The binder, a nanobody, covered a surface of strands and adjoining loops on a DUF2187 domain-containing protein from Bacilli. This surface combined a tryptophan, several polar and acidic side chains, and the C-terminal stretch of the target chain.

Target sequence: MAFQPHEKEVSEFVAARYIGEWISFTRNGVDVNGTIFKIMDNSVIVEISPEDAKEIGAASNMTVISHKKYRIIEA

Starting nanobody sequence: ELQLVESGGGLVQAGGSLTVSCAASGDTFNIKNMGWSRQAPGKERELVAEIFSGGSTSYADTVKGRFTISRDNAKNTLYLQMNSLKPEDTAMYYCAALVWRGGRLYAHWGQGTQVTVSG

The predicted pose of the binder on its target:
Amino acid sequence: MAFQPHEKEVSEFVAARYIGEWISFTRNGVDVNGTIFKIMDNSVIVEISPEDAKEIGAASNMTVISHKKYRIIEA
Amino acid sequence: ELQLVESGGGLVQAGGSLTVSCAASGDTFNIKNMGWSRQAPGKERELVAEIFSGGSTSYADTVKGRFTISRDNAKNTLYLQMNSLKPEDTAMYYCAALVWRGGRLYAHWGQGTQVTVSG
């Protein structure tokens, strides 16, 4: 019968991502924005500002987040 | 309403320099980040440079050392100085801003300015 629609939708979502795209996610109860630095099969590496890194207690301004846990910042 | 208008694109020979500008007007007080992206026909959009609200900057490896992003807060104008231009820098260059609106962040894009590098 038909393949699961979630796999096709995830593949199309990931294919539309690009380096430098702005995304948002939640970390430690805080909404954070970042810029896609690298796109991997199951996740992205995201660059966040030094200021936001301090706010969420991150050791680095680069963080990894699953494709299922961020959203595209819309116009 | 925020408006972003790019200018300064044009035709330039390889090895040359060009500055593109982005004038921001309207609701500019809520801007968190600004940046430049580019897209050539048949290629993926590429981040070129970004300037954060705190003044730090980030560059794509393909332009590092050749391009400089800056912002004049008094004029609400973002600049991209492009030096040592190569034919592969040919693209539509888009200004972008990340803006707070009603407690959420939204992206605003300009219409772009064409940069063409010959030779």
């Amino acid at each position: 019968m038909a393949f699961q629609p979630h796999e096709k939708e995830v593949s199309e979502f990931v294919a539309a991502r690009y380096i430098g795209e702005w995304i948002s996610f939640t970390r430690n109860g805080v909404d954070v924005n970042g810029t896609i630095f690298k796109i991997m099969d199951n996740s992205v590496i995201v660059e966040i500002s030094p200021e936001d890194a301090k706010e969420i207690g991150a050791a680095s301004n680069m963080t990894v987040i699953s494709h299922k846990k961020y959203r595209i910042i819309e116009a | 309403e925020l408006q972003l208008v790019e200018s300064g694109g044009g035709l330039v020979q390889a090895g040359g320099s060009l500055t593109v500008s982005c004038a921001a007007s309207g609701d500019t007080f809520n801007i968190k980040n600004m940046g430049w992206s580019r897209q050539a026909p048949g290629k993926e959009r590429e981040l070129v440079a970004e300037i954060f609200s705190g003044g730090s900057t980030s560059y794509a490896d393909t332009v590092k050392g050749r391009f400089t992003i800056s912002r004049d807060n008094a004029k609400n104008t973002l600049y991209l100085q492009m030096n040592s231009l190569k034919p592969e820098d040919t693209a539509m260059y888009y200004c972008a801003a990340l803006v707070w609106r009603g407690g959420r962040l939204y992206a605003h894009w300009g219409q772009g300015t064409q940069v063409t590098v010959s030779g």

Residues were numbered sequentially along each chain, not by an antibody scheme. At the start, the binder's CDR1 reached target Asn33 and Asp52, while CDR2 met target Trp22, Thr35, Glu47 and Ser49. CDR3 lay against target Trp22, Asn33 and the C-terminal residues, and the binder's framework Leu47 rested on target Gly20 and Thr35. Each round mutated the baseline, meaning the best design up to that point, and was judged against it. All structures and changes in binding were computed predictions, and none was checked by experiment.

Round 1 tested Gly54→Val + Ser58→Arg in CDR2. Binder Gly54 had only grazed target Glu51, and Ser58 had formed a hydrogen bond with target Glu47. The variant was about level with the baseline by the score and was not kept. Val54 remained at the margin, while Arg58 lay against target Thr35 and formed a salt bridge with Glu47. The new contacts brought no net gain, and the effects of the two mutations could not be separated.

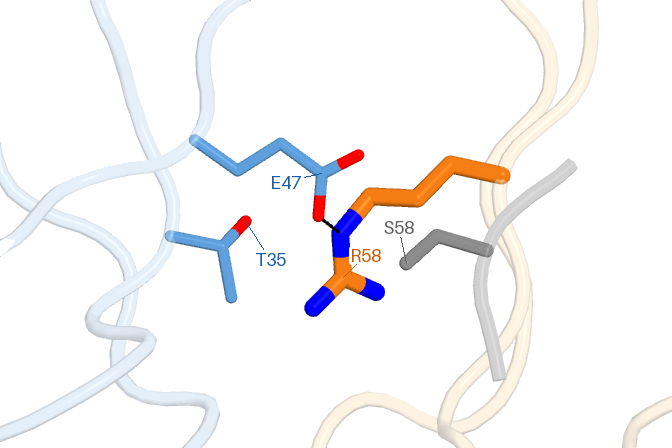
Binder Ser58→Arg beside target Thr35 and Glu47, with the old side chain in gray, the new one in orange and the target's residues in blue. Throughout, dashed lines are the polar contacts of just the one model drawn; some don't hold up in repeat predictions, and the text doesn't count them.

Round 2 introduced Lys32→Tyr in CDR1, where the lysine had made a hydrogen bond to target Asn33 and a salt bridge with target Asp52. This variant was expected to be a weaker binder. It could not be placed reliably on the target, possibly because a rigid, neutral ring was a poor substitute for a flexible, positive side chain near an aspartate.

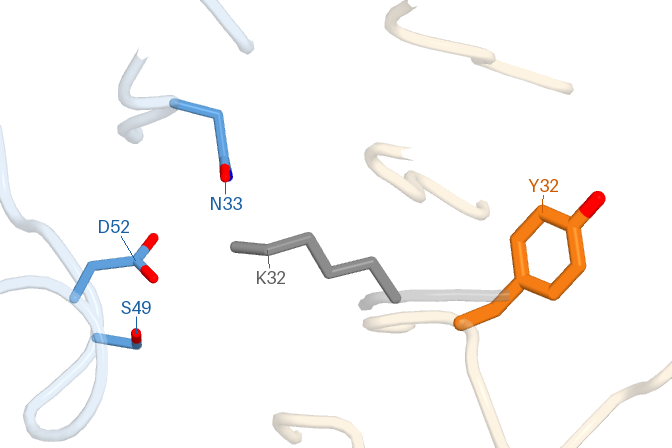
Binder Lys32→Tyr, laid onto the earlier design's pose, with target Asn33, Ser49 and Asp52.

In round 3, Lys32→Glu reversed the charge of the same binder residue facing target Asn33 and Asp52. The result was inferior by the score, and Lys32 stayed. No dependable bound arrangement emerged, but repulsion between the new glutamate and target Asp52 was a plausible cause.

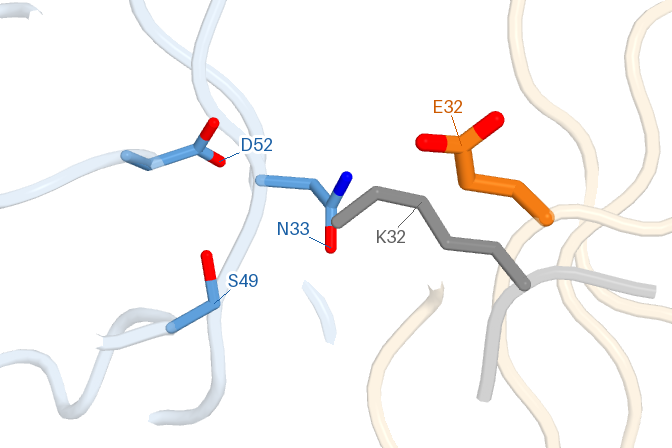
Binder Lys32→Glu with target Asn33, Ser49 and Asp52.

Round 4 combined Glu50→Lys + Ala107→Gln. In CDR2, Glu50 had rested on target Trp22 and hydrogen-bonded to both Trp22 and Thr35. In CDR3, Ala107 had touched target Trp22 and shared a backbone hydrogen bond with target Glu74. The pair was superior by the score and became the baseline.

Lys50 lay along target Trp22 and Thr35, kept the bond to Thr35 and added a salt bridge with target Glu47, while Gln107 preserved the backbone bond. Binder Phe52 gained contact with target Trp22 and Ile48, although binder Lys32 lost both polar links and Ala96 left the tryptophan. Removing a negative charge near target Glu47 probably helped, but this round alone could not divide the credit.

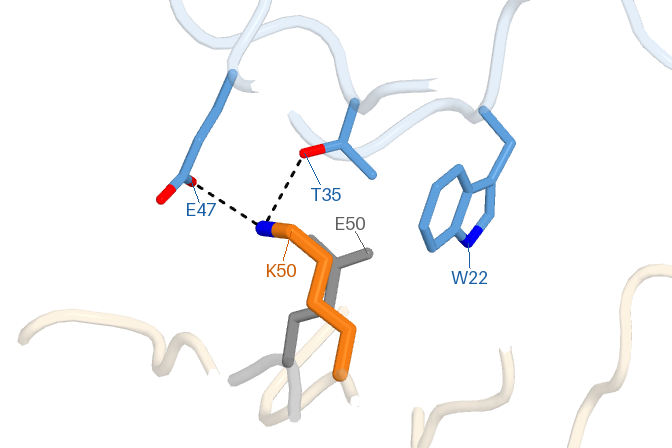
Binder Glu50→Lys with target Trp22, Thr35 and Glu47.

Round 5 made Asn33→Val in the binder's CDR1, at a residue that had leaned on target Trp22. The variant was expected to be a much weaker binder, and its position on the target was uncertain. Valine branches close to the backbone and has no polar group, so either shape or lost polarity may have been responsible.

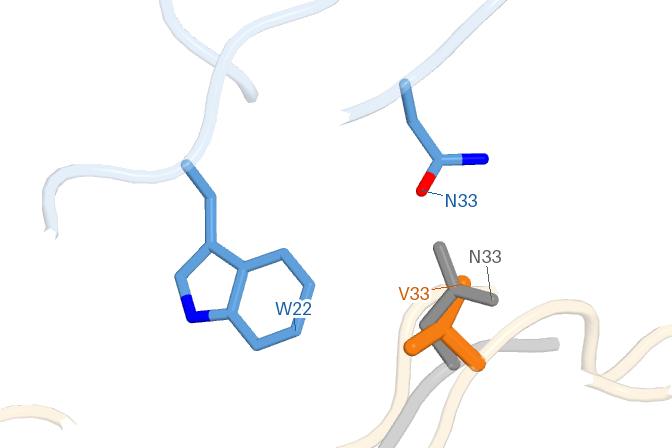
Binder Asn33→Val with target Trp22 and the target's own Asn33.

Round 6 applied Ser58→Tyr to the CDR2 serine that hydrogen-bonded to target Glu47. By the score, it was far inferior to the baseline. The modelling gave no trustworthy complex. Tyrosine retains a hydroxyl but carries it much farther from the backbone, which probably prevented it from reproducing the serine's bond.

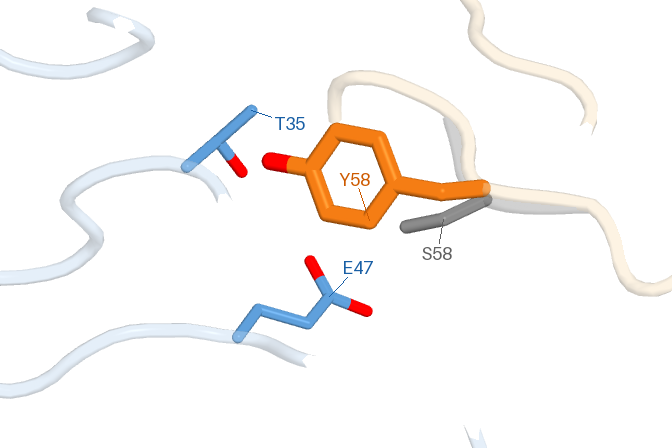
Binder Ser58→Tyr, superimposed on the earlier design's pose, with target Thr35 and Glu47.

In round 7, Ser56→Arg replaced a small CDR2 residue that had sat against Pro50, in a helical part of the target. A much weaker binder was expected from this change. Its contacts could not be assigned with confidence, though the long, charged arginine may have been hard to accommodate beside the proline.

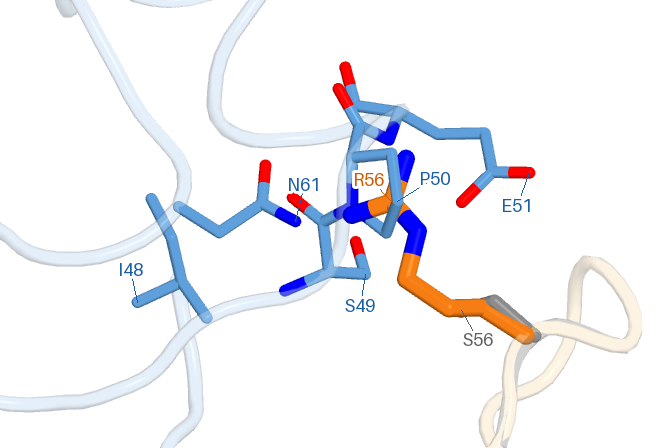
Binder Ser56→Arg, laid onto the earlier design's pose, with target Ile48, Ser49, Pro50, Glu51 and Asn61.

Round 8 examined Leu105→Phe in CDR3, where the leucine had touched target Ile73. The score was essentially unchanged, and leucine was retained. Phe105 spread across target Ser24, Asp31, Asn33 and Ile73. Binder Trp100 reached target Asp31, and binder Gln107 gained packing and a hydrogen bond with target Ile73, while binder Phe52 lost target Trp22. The contacts did not explain why this broader footprint brought no benefit.

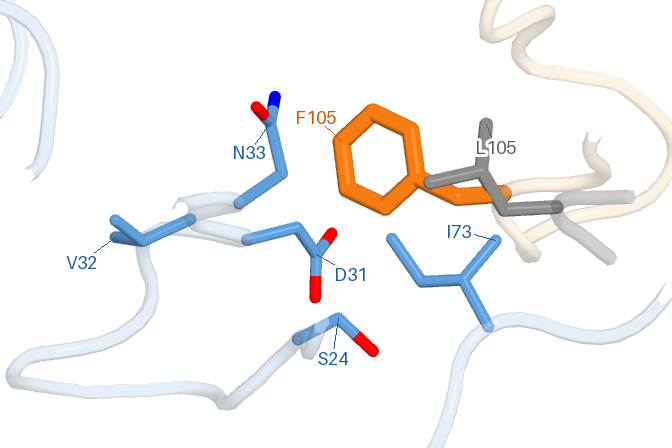
Binder Leu105→Phe with target Ser24, Asp31, Val32, Asn33 and Ile73.

Round 9 made the reversion Lys50→Glu while leaving binder Gln107 in place. The lysine had contacted target Trp22 and Thr35 and paired with target Glu47. The reverted design was far inferior by the score and had no well-defined binding mode. This comparison isolated position 50 and suggested that it had driven the gain in round 4, most likely because a carboxylate there was unfavorable near target Glu47.

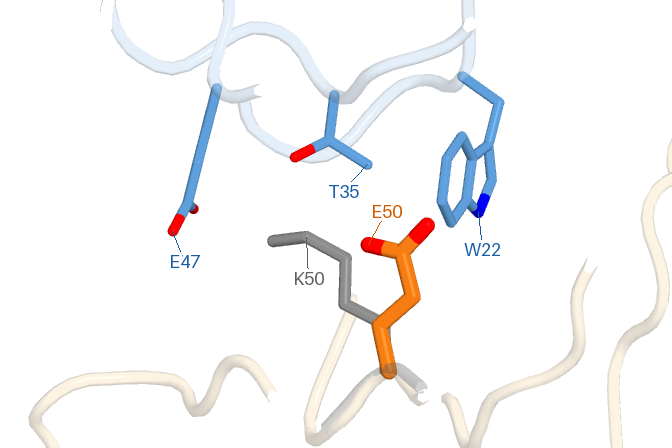
Binder Lys50→Glu, overlaid on the earlier design's pose, with target Trp22, Thr35 and Glu47.

Round 10 tested Ser58→His, again replacing the binder hydroxyl that bonded to target Glu47. The variant was expected to be a far weaker binder, and no reliable placement was found. Histidine can donate a hydrogen bond, but its ring may not have fitted the geometry that suited serine.

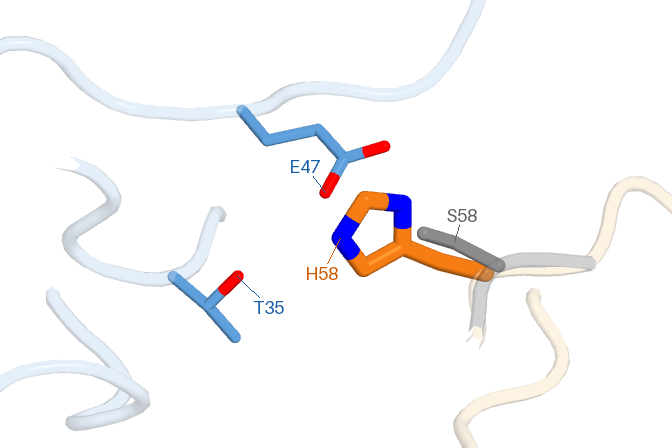
Binder Ser58→His, laid onto the earlier design's pose, with target Thr35 and Glu47.

In round 11, Asn33→Trp put a large aromatic group at the binder position adjoining target Trp22. It proved far inferior by the score. The complex was too uncertain to show whether the two rings met. Together with the valine result, this suggested that the site preferred a compact polar residue to added hydrophobic surface.

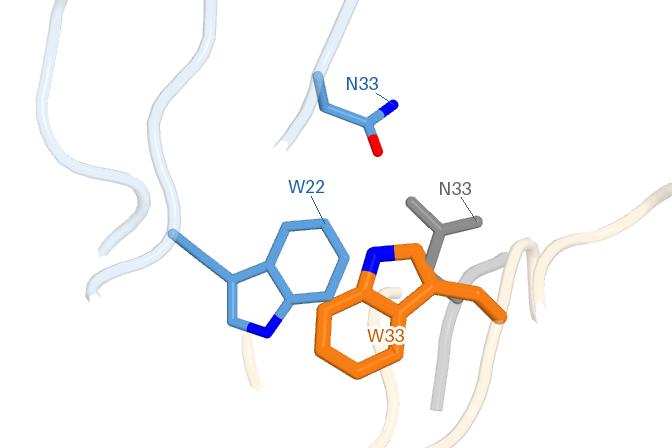
Binder Asn33→Trp with target Trp22 and Asn33.

Round 12 introduced Ser58→Lys, placing a positive charge where the serine had hydrogen-bonded to target Glu47. This design was expected to be a much weaker binder and lacked a convincing docked structure. Opposite charges were apparently not enough, perhaps because binder Lys50 already engaged that glutamate and left little room for a longer neighbor. Arginine had been tolerated here in round 1, but in a binder carrying Glu50 and Val54.

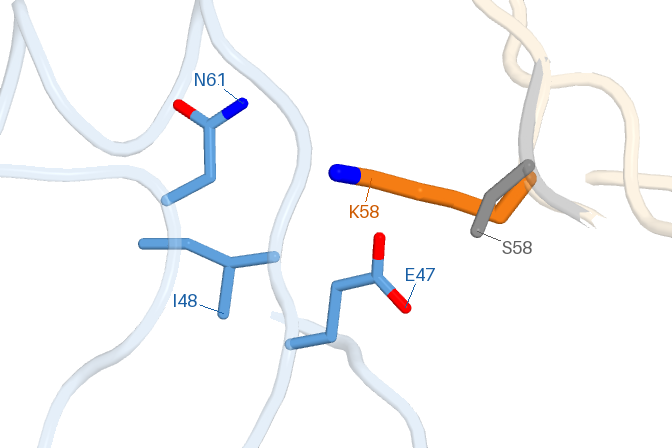
Binder Ser58→Lys, superimposed on the earlier design's pose, with target Glu47, Ile48 and Asn61.

Round 13 made Phe52→Ser in CDR2, where the phenyl ring had covered parts of target Trp22, Ile48 and Ser49. The score placed the variant far below the baseline. Its bound orientation was unresolved, but serine was probably too small and polar to replace the ring's packing.

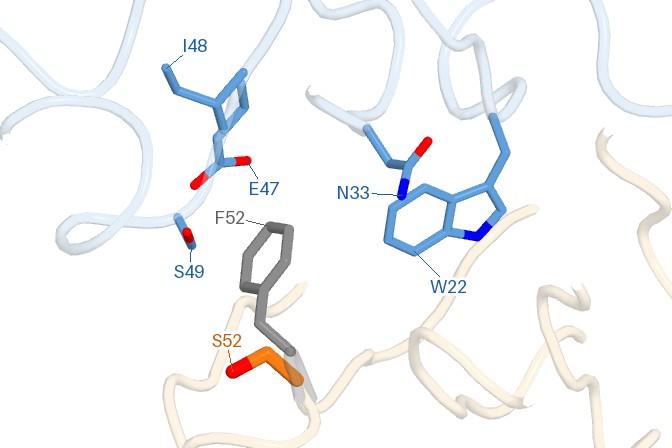
Binder Phe52→Ser, overlaid on the earlier design's pose, with target Trp22, Asn33, Glu47, Ile48 and Ser49.

Round 14 tested Asn33→Asp at the CDR1 residue resting on target Trp22. The variant was expected to be a stronger binder and was carried forward. Asp33 kept the tryptophan contact and added a hydrogen bond to target Asn33. Binder Lys50 and Gln107 gained hydrogen bonds to the target backbone at Glu47 and Ile73, respectively, and Gln107 also reached target Ala75, while binder Phe52 lost target Trp22. Unlike valine or tryptophan, aspartate preserves the shape of asparagine, which likely let it add a polar link without disturbing the fit.

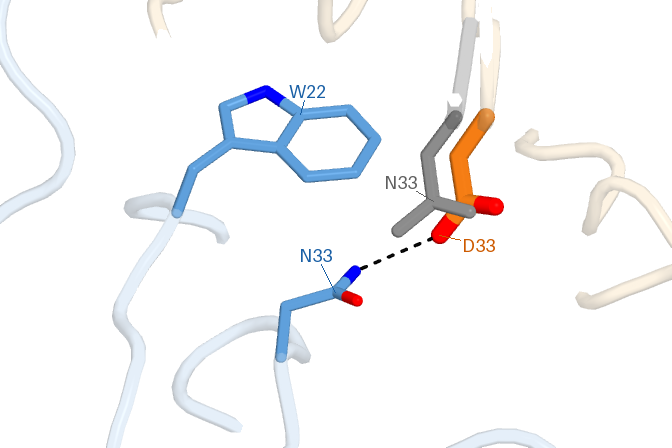
Binder Asn33→Asp with target Trp22 and Asn33.

In round 15, Lys50→His replaced a residue that had lain against target Trp22, Thr35 and Glu47, with hydrogen bonds to Thr35 and the Glu47 backbone and a salt bridge to the Glu47 side chain. The variant was superior by the score and became the baseline. His50 contacted target Trp22 and Thr35 and hydrogen-bonded to Trp22. Binder Gln107 gained packing against target Trp22 and Glu74, while binder Leu98 lost target Asn33. The salt bridge was therefore dispensable. Histidine may have offered a better fit to the tryptophan while still avoiding a negative charge near target Glu47.

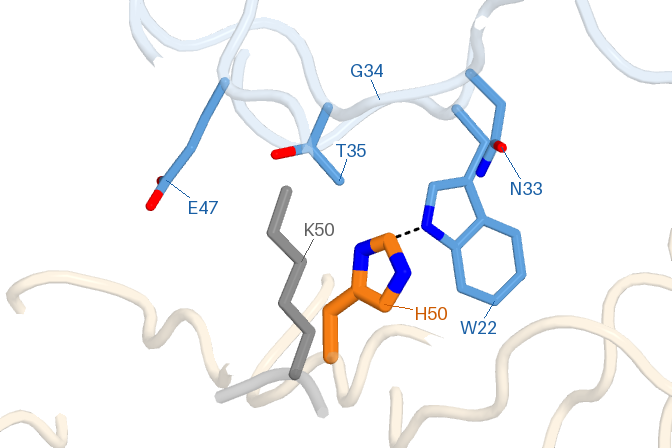
Binder Lys50→His with target Trp22, Asn33, Gly34, Thr35 and Glu47.

Round 16 made Gln107→Pro in CDR3. The glutamine had touched target Trp22, Ile73 and Glu74, bonded to the Ile73 backbone, and paired its own backbone with that of Glu74. The proline variant was expected to be a much weaker binder and could not be positioned with confidence. Proline lacks an amide hydrogen and restricts the chain, so it probably disrupted the backbone pairing that both alanine and glutamine had supported.

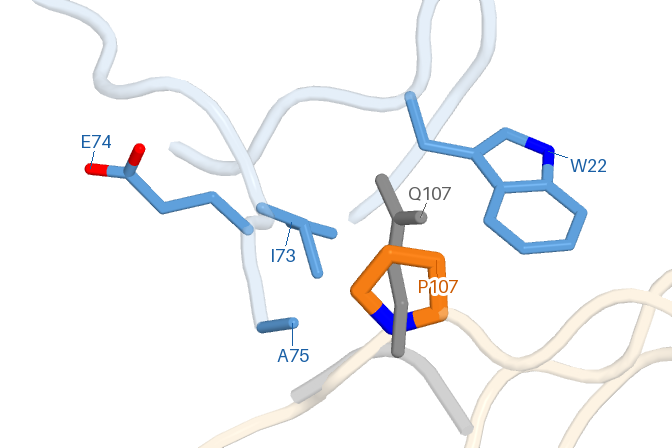
Binder Gln107→Pro with target Trp22, Ile73, Glu74 and Ala75.

The best design overall came from round 15 and differed from the start by Asn33→Asp + Glu50→His + Ala107→Gln. It was far superior to the starting nanobody by the score, and its interface was predicted with confidence.

Final nanobody sequence: ELQLVESGGGLVQAGGSLTVSCAASGDTFNIKDMGWSRQAPGKERELVAHIFSGGSTSYADTVKGRFTISRDNAKNTLYLQMNSLKPEDTAMYYCAALVWRGGRLYQHWGQGTQVTVSG

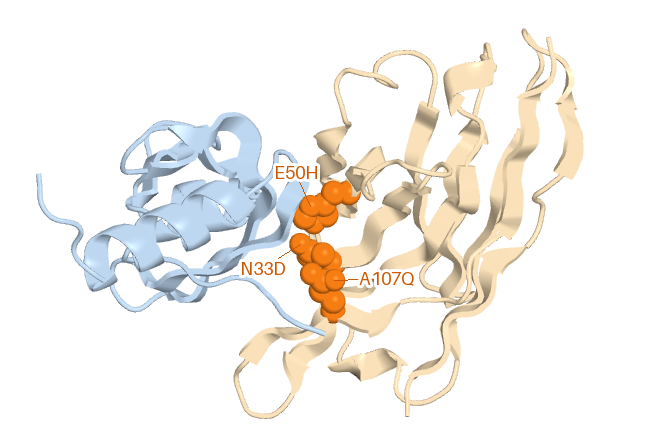
The whole final complex, with the target in pale blue, the binder in pale orange and the side chains that differ from the start as orange spheres.

Overall, the predictions favored a binder that surrounded target Trp22 and hydrogen-bonded to the nearby strands. At binder position 50, histidine was preferred, followed by lysine and then glutamate. Position 33 favored a compact polar side chain, best of all an aspartate bonded to target Asn33. CDR2 did best with an aromatic Phe52 against target Ile48 and Ser49, and with small serines at 56 and 58 facing target Pro50 and Glu47. Lysine was preferred at binder position 32, and position 107 appeared to need a backbone free to pair with target Glu74, although no separate benefit of glutamine was established. Binder Leu47, Ala96, Leu98 and Leu105 supplied nonpolar packing; of these only Leu105 was varied, and it tolerated phenylalanine.

The predictions disfavored glutamate at binder positions 32 and 50 near the target's acidic residues, tyrosine at 32, hydrophobic residues at 33, loss of the ring at 52, arginine at 56 and proline at 107. Larger residues at 58 were also disfavored, at least alongside Lys50. On this surface, side chains of suitable size and hydrogen-bonding geometry appeared to matter more than extra contacts or salt bridges.